# Side-chain substitutions in a nanobody designed against SRP19

The starting design is a 115-residue nanobody (VHH) modelled against a loop-rich patch of the signal recognition particle 19 kDa protein (SRP19) from *Methanobrevibacter*. All structures here are computed, and every change in binding is a prediction rather than a measurement.

Target sequence: MSRIVWPVYIDSTKSRKEGRKISKEFAVKTPKLSEIIRSARKLNFNPIIEENKSFPGSWYEYSGRVLIDNGDLKKNEALINISKTISSLRNK

Starting design: QLQLVESGGGLVQAGGSMRLSCAASRNIDNYKFGWHRQAPGKQRELVAKIENGKPTYADSVKGRFTISRDNTKNTVYLQMNSLKVEDTAVYYCAAHDKGTHNKYWGQGTQVTVSS

The two are predicted to dock like this:
């Protein structure tokens, strides 16, 4: 079952009202779509990119979304794992 | 599938005015619209957007540019006054479907402002 990951869900520069879904301490600054798909691949979430979608609250920004299959993980846990993987990749 | 076609671009002298049009292929009631521009060697930037009848502008164009929409003609406009050389760019119309979250782009129209 596919789950939708908008970049705003894990963006530490956005408030929860603006769309962030995980606590700011686990989020990353301004995540790029390419970072999300790369991290989701590393986590074996079988990601699919949808470049022509935009989040309603920031539709004017150039963005997309990623569909993932996170198996039995809760969505929040999958988002945190993606965010942590992005942080790890940035520090290398 | 929504198609967007920009028109009205061309060559204009600094200080002049120009009106761009964005014709949509269907009813636009459920869409948000914006104009973006991309100058050579620069990233595409938002110029103006209109959401639920409310316009918003980039600081660089406030007071000079006006975005509007005419739902009966399925058309969005950008009125550009007091044009400057730095306004030279390809201008793109963008739309966001409020229901599907699909985003659409036009092909762009060139605006060249000469001194």
């Amino acid at each position: 079952m596919s789950r939708i990951v908008w970049p705003v869900y894990i963006d530490s520069t956005k408030s929860r009202k603006e769309g962030r879904k995980i606590s700011k301490e686990f989020a990353v600054k301004t995540p790029k779509l390419s970072e999300i798909i790369r991290s989701a691949r590393k986590l074996n979430f079988n990601p699919i990119i949808e470049e022509n979608k935009s989040f309603p609250g920031s539709w004017y920004e150039y963005s997309g979304r990623v569909l993932i299959d996170n198996g039995d993980l809760k969505k929040n846990e999958a988002l945190i794992n993606i965010s942590k993987t992005i942080s790890s990749l940035r520090n290398k | 599938q929504l198609q967007l076609v920009e028109s009205g671009g061309g060559l204009v002298q600094a200080g002049g005015s120009m009106r761009l049009s964005c014709a949509a292929s269907r009813n636009i009631d459920n869409y948000k619209f914006g104009w973006h521009r991309q100058a050579p060697g620069k990233q595409r930037e938002l110029v103006a957007k209109i959401e639920n009848g409310k316009p918003t502008y980039a600081d660089s164009v406030k007071g000079r540019f006006t975005i509007s929409r005419d739902n009966t003609k399925n058309t969005v406009y950008l009125q550009m006054n007091s044009l400057k050389v730095e306004d030279t760019a390809v201008y793109y119309c963008a739309a966001h479907d409020k229901g599907t979250h699909n985003k659409y782009w036009g092909q762009g129209t060139q605006v060249t402002v000469s001194s």

Numbering is sequential along each chain and follows no antibody scheme. The binder's third complementarity-determining region (CDR3) lies along a target loop, where His101 and Lys103 form backbone-to-backbone hydrogen bonds with target Ser54 and Asn52, respectively. Nearby, a target helix presents Trp59 and Tyr60. Binder Lys32, Lys49, Glu51 and His96 gather around the tryptophan, while His36, Leu46 and Lys49 meet the tyrosine. Each trial makes substitutions in the current lead, the best binder design so far.

## Trial 1: Met32, Tyr51 and Leu96

With methionine in place of Lys32, tyrosine in place of Glu51 and leucine in place of His96, the modelled interface deteriorates sharply. The original residues, spread across the three CDRs, all touch target Trp59 and hydrogen-bond to the target's Pro56 backbone, Trp59 and Ser54, respectively. The variant cannot be placed reliably. Lost polar contacts may be responsible, but no single substitution can be blamed.

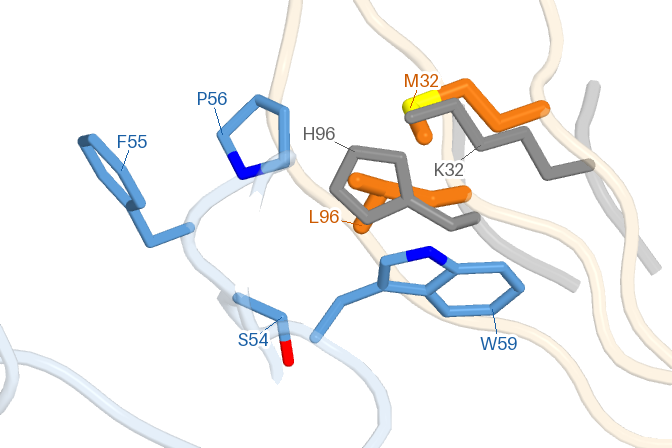
Leucine in place of His96 and methionine in place of Lys32 appear with old side chains gray, new ones orange, and target Ser54, Pro56 and Trp59 blue. Throughout, dashed lines are the polar contacts of just the one model drawn; only those that persist from model to model count as bonds in the text.

## Trial 2: Pro29, Asp102 and Leu103

The modelled interface improves with proline in place of Asp29, aspartate in place of Asn102 and leucine in place of Lys103. Position 29, in CDR1, has no lasting target contact before or after. At 102, a hydrogen bond to target Lys53 becomes a salt bridge. Leu103 gives up lysine's hydrogen bond to the target Trp59 backbone but keeps the pairing with Asn52, and its packing extends from Ser54 to Trp59 and Tyr62, aromatic neighbours that suit a nonpolar side chain. The binder's Arg44 backbone also gains a hydrogen bond to target Tyr62. The trial does not separate these contributions, and all three substitutions are carried forward.

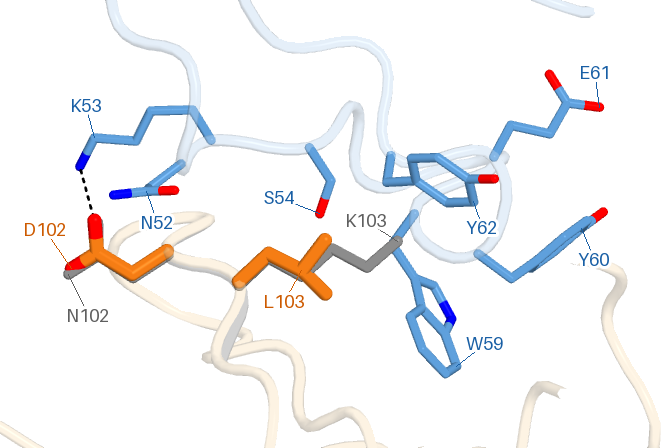
Leucine in place of Lys103 and aspartate in place of Asn102 are shown with target Lys53, Trp59 and Tyr62.

## Trial 3: Trp102

Tryptophan in place of Asp102 makes the modelled interface deteriorate severely. Aspartate rests against target Lys53 and pairs with its charge, whereas the variant has no dependable pose. The indole is uncharged and may be too bulky here. Asp102 stays.

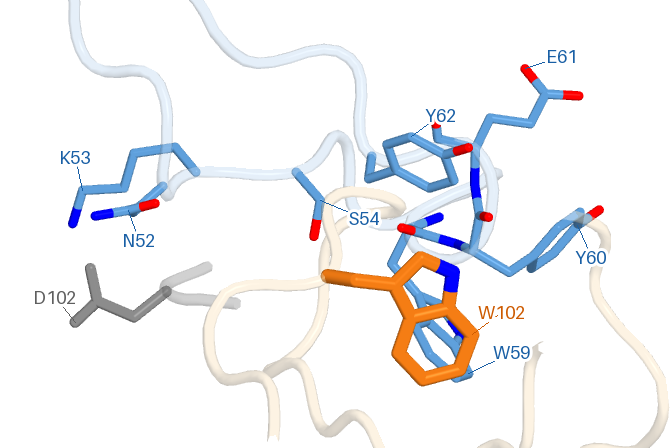
Tryptophan in place of Asp102 is overlaid on the earlier pose, near target Asn52, Lys53 and Ser54.

## Trial 4: Gly101

With glycine in place of His101, the modelled interface deteriorates greatly. Histidine lies against target Trp6 and Pro56 while its backbone pairs with Ser54. The variant's position is uncertain, but glycine has no side chain to pack and probably loosens the backbone that makes this pairing. The current lead is unchanged.

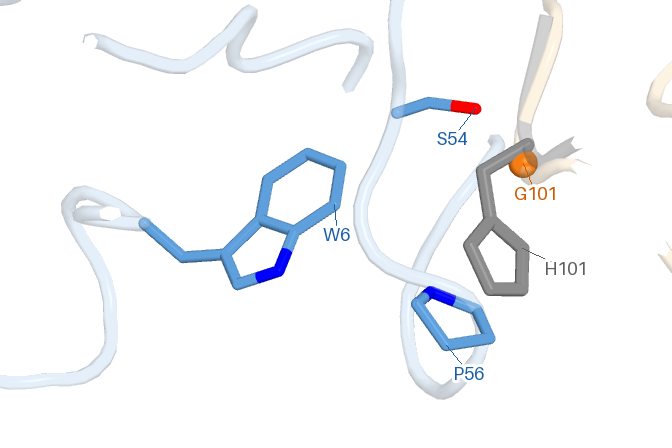
Glycine in place of His101 is overlaid on the earlier pose, with target Trp6, Ser54 and Pro56.

## Trial 5: Tyr96

Tyrosine in place of His96 improves the modelled interface and enters the current lead. Histidine hydrogen-bonds to target Ser54 and touches both it and Trp59. Tyrosine keeps that packing, adds target Pro56 and bonds to the Ser54 backbone. A longer aromatic side chain with a polar tip seems to fill this space better. Elsewhere, binder His101 gains a hydrogen bond to target Arg65, while binder Lys32 loses its bond to the Pro56 backbone.

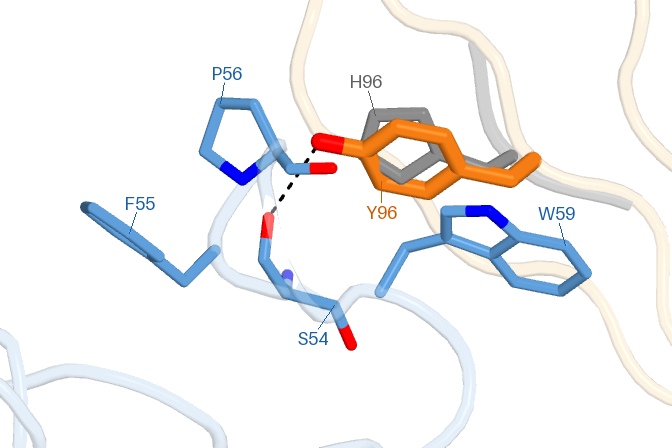
Tyrosine in place of His96 is shown with target Ser54, Pro56 and Trp59.

## Trial 6: Asn96

The modelled interface deteriorates steeply with asparagine in place of Tyr96, and no trustworthy pose emerges. Asparagine can form hydrogen bonds, but it is probably too short to reach the target Ser54 backbone while covering Pro56 and Trp59 as the ring does. Tyrosine is retained.

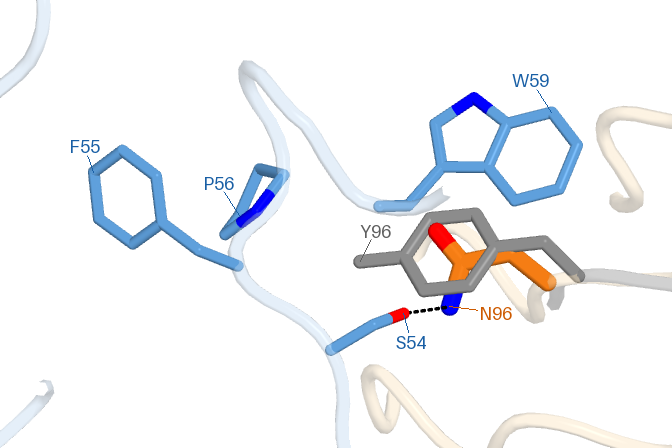
Asparagine in place of Tyr96 appears beside target Ser54, Pro56 and Trp59.

## Trial 7: Asp101

With aspartate in place of His101, the modelled interface deteriorates. Packing on target Trp6 and Pro56 and the pairing with Ser54 persist, and the hydrogen bond to Arg65 becomes a salt bridge. However, binder His36 no longer packs against target Tyr60 and Tyr62, and binder Tyr96 loses its bond to the Ser54 backbone. The charge pair may come at the cost of how the whole nanobody sits, and it is not adopted.

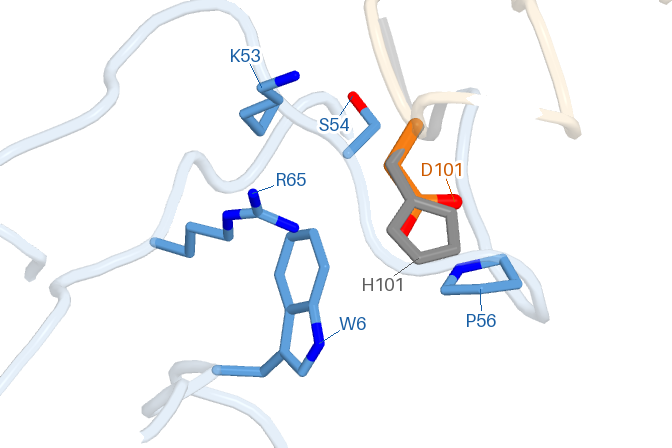
Aspartate in place of His101 is drawn with target Trp6, Pro56 and Arg65.

## Trial 8: Arg32, Val100 and Tyr102

This trial combines arginine in place of Lys32, valine in place of Thr100 and tyrosine in place of Asp102, and the modelled interface deteriorates sharply. In the current lead, which stands, Lys32 touches target Trp59, while the Thr100 backbone and Asp102 engage target Lys53. The variant finds no convincing placement. An aromatic residue at 102 recalls trial 3, although the other substitutions may contribute.

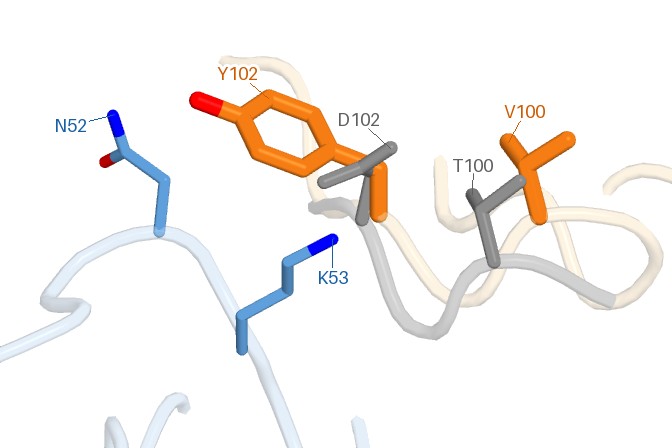
Tyrosine in place of Asp102 and valine in place of Thr100 are overlaid on the earlier pose, by target Asn52 and Lys53.

## Trial 9: Ser98 and Gln101

Together, serine in place of Lys98 and glutamine in place of His101 improve the modelled interface, and both are carried forward. Neither residue at CDR3 position 98 contacts the target consistently. Glutamine reproduces histidine's packing on target Trp6 and Pro56, backbone pairing with Ser54 and hydrogen bond to Arg65. The contacts thus neither explain the gain nor assign it to either substitution.

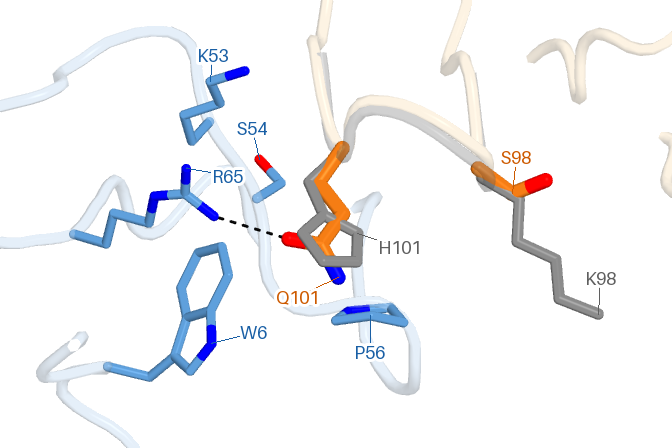
Glutamine in place of His101 and serine in place of Lys98 are shown with target Trp6, Pro56 and Arg65.

## Trial 10: Leu96, Asn102 and Gly103

With leucine in place of Tyr96, asparagine in place of Asp102 and glycine in place of Leu103, the modelled interface deteriorates severely. These changes remove the hydroxyl available to target Ser54, the charge facing Lys53 and the side chain lying against Trp59 and Tyr62. Lost packing is a plausible cause, but no reliable pose is available to check. None is kept.

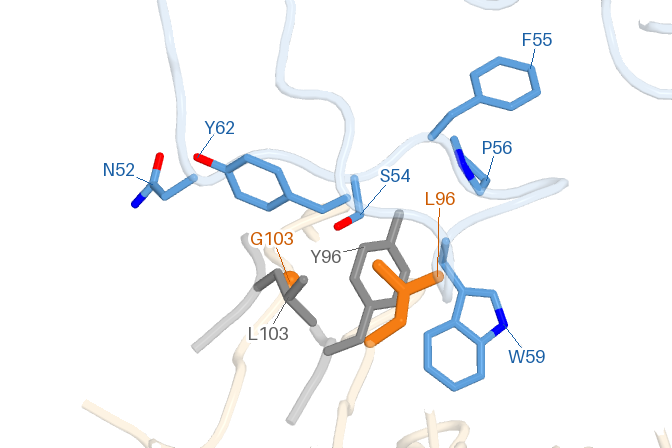
Leucine in place of Tyr96 and glycine in place of Leu103 appear with target Ser54, Trp59 and Tyr62.

## Trial 11: Trp103

Tryptophan in place of Leu103 causes the modelled interface to deteriorate greatly, leaving the nanobody's position unresolved. Leucine fits among target Ser54, Trp59 and Tyr62, a space that probably cannot accept a large, rigid indole. Leucine remains.

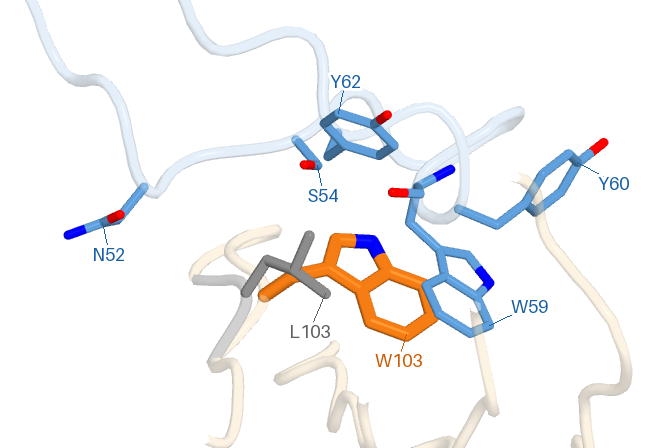
Tryptophan in place of Leu103 is overlaid on the earlier pose, with target Ser54, Trp59 and Tyr62.

## Trial 12: Leu33 and Trp96

The modelled interface deteriorates with leucine in place of Phe33 and tryptophan in place of Tyr96. CDR1 position 33 only grazes target Trp59 in either form. Trp96 preserves tyrosine's hydrogen bond and packing, but binder Glu51 stops packing against target Trp59. The larger ring may disturb its neighbours, or Leu33 may alter the binder internally. Both are set aside.

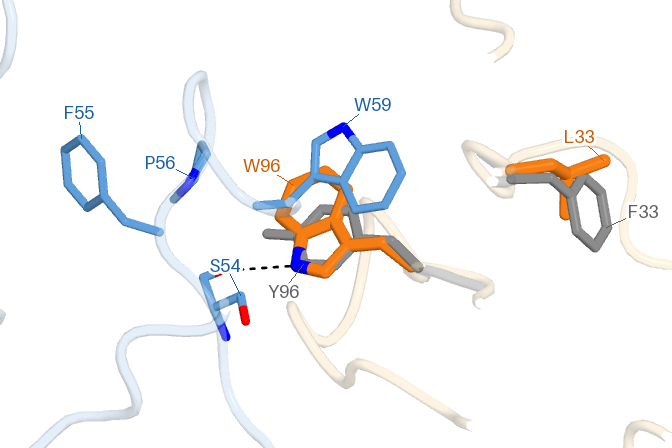
Tryptophan in place of Tyr96 and leucine in place of Phe33 are drawn with target Ser54, Pro56 and Trp59.

## Trial 13: Asn102

Asparagine in place of Asp102 leaves the modelled interface essentially unchanged, and the current lead keeps aspartate. The salt bridge with target Lys53 reverts to a hydrogen bond, with packing intact. Charge therefore seems dispensable here, which suggests that the gain in trial 2 comes mainly from its other substitutions.

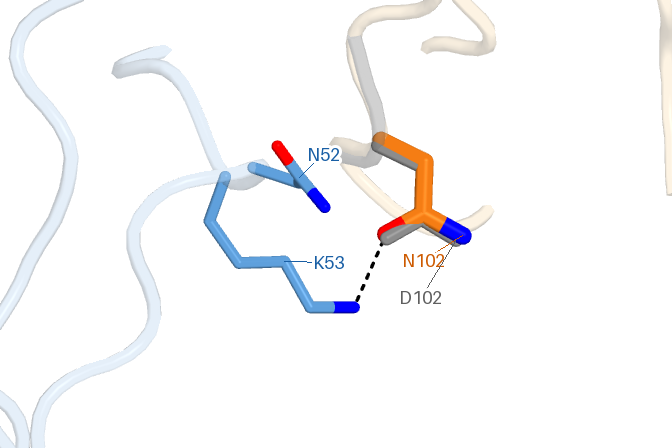
Asparagine in place of Asp102 appears beside target Asn52 and Lys53.

## Trial 14: Ile33 and Gln103

Given isoleucine in place of Phe33 and glutamine in place of Leu103, the modelled interface deteriorates steeply. Position 33 still only brushes target Trp59. Gln103 keeps contact with target Asn52 and Tyr62 and hydrogen-bonds to Ser54, but lacks leucine's packing on Ser54 and Trp59. The hydrogen bonds from binder His36 to target Tyr60 and from binder Arg44 to target Tyr62 also disappear. An amide may suit this aromatic site poorly, though Ile33 could share responsibility. Neither is adopted.

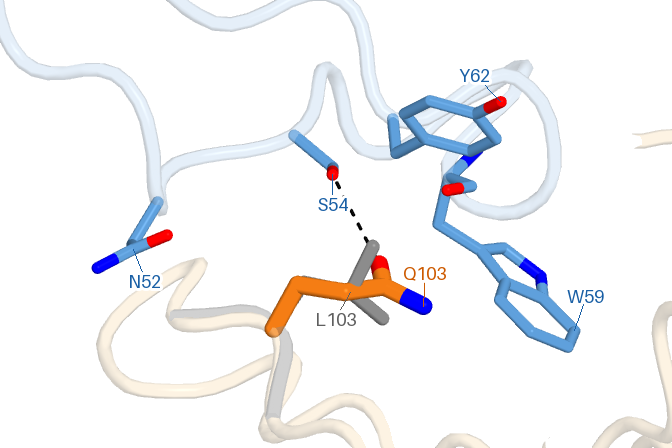
Glutamine in place of Leu103 is shown with target Ser54, Trp59 and Tyr62.

## Trial 15: Phe32, Tyr51 and Glu101

Phenylalanine in place of Lys32, tyrosine in place of Glu51 and glutamate in place of Gln101 make the modelled interface deteriorate severely. No credible pose results, and the current lead stands. The new rings may crowd target Trp59, which binder Lys32 and Glu51 otherwise touch. Glutamate also replaces the neutral partner of target Arg65 with an acid, as in trial 7, but these effects cannot be separated.

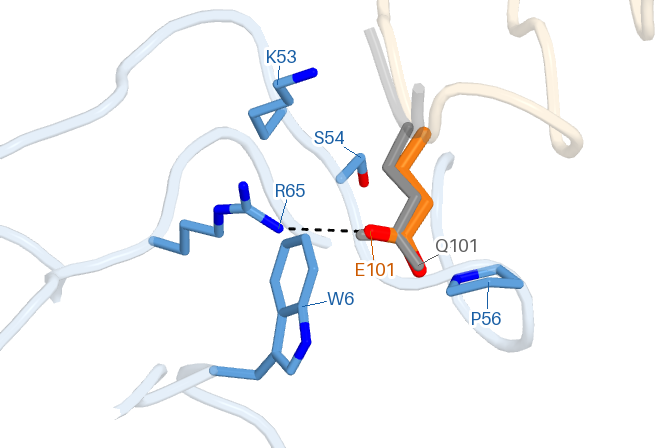
Glutamate in place of Gln101 is drawn with target Trp6, Pro56 and Arg65.

## Trial 16: Ala103

With alanine in place of Leu103, the modelled interface deteriorates sharply. Backbone pairing with target Asn52 survives, but packing on Ser54, Trp59 and Tyr62 vanishes. Binder His36 also loses its packing on target Tyr60, and binder Arg44 its bond to target Tyr62. This isolated change suggests that leucine, which is retained, both fills its own site and helps seat the framework.

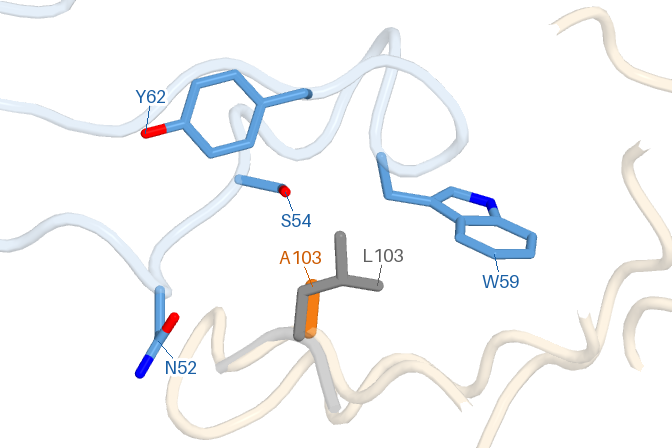
Alanine in place of Leu103 appears with target Asn52, Ser54, Trp59 and Tyr62.

## Trial 17: Asn101

The modelled interface holds about level with asparagine in place of Gln101. The shorter amide no longer reaches target Pro56 but maintains the contacts with Trp6, Ser54 and Arg65, which apparently suffice. Glutamine stays.

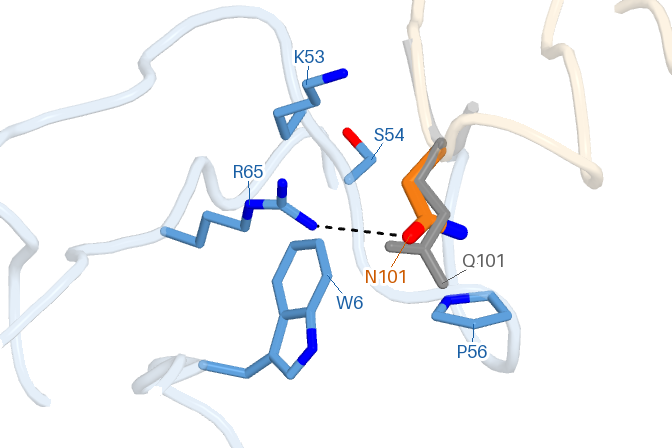
Asparagine in place of Gln101 is shown with target Trp6, Pro56 and Arg65.

## The resulting design

The best design is the one from trial 9, carrying Pro29, Tyr96, Ser98, Gln101, Asp102 and Leu103. Its modelled interface is greatly improved over the start and is predicted with confidence.

Final sequence: QLQLVESGGGLVQAGGSMRLSCAASRNIPNYKFGWHRQAPGKQRELVAKIENGKPTYADSVKGRFTISRDNTKNTVYLQMNSLKVEDTAVYYCAAYDSGTQDLYWGQGTQVTVSS

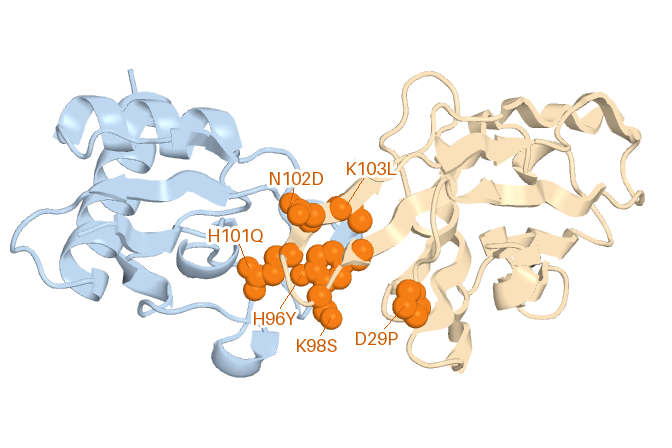
The whole final complex shows the target in pale blue and the binder in pale orange, with side chains that differ from the start as orange spheres.

## What this target wants from a binder

The predictions favor a CDR3 whose backbone pairs with target Asn52 and Ser54 while its side chains pack around Pro56, Trp59 and Tyr62. Binder position 96 does best with tyrosine, a ring with a hydrogen-bonding tip. Histidine serves less well and asparagine far less. Position 103 favors a medium-sized nonpolar residue: leucine fits, whereas alanine appears too small and tryptophan too large.

At binder position 101, the predictions favor a neutral polar side chain, such as glutamine or asparagine, that touches target Trp6 and hydrogen-bonds to Arg65. Glycine and aspartate are best avoided there. Position 102 suits a small polar partner for target Lys53, either aspartate or asparagine, over a bulky aromatic. At neither position does a salt bridge alone improve predicted binding.

Around this core, the binder's framework residues His36, Arg44, Leu46 and Trp105 meet target Tyr60 or Tyr62, and its Lys32, Lys49 and Glu51 flank target Trp59. The models favor preserving these contacts, although the evidence against replacing Lys32 and Glu51 comes only from combined substitutions.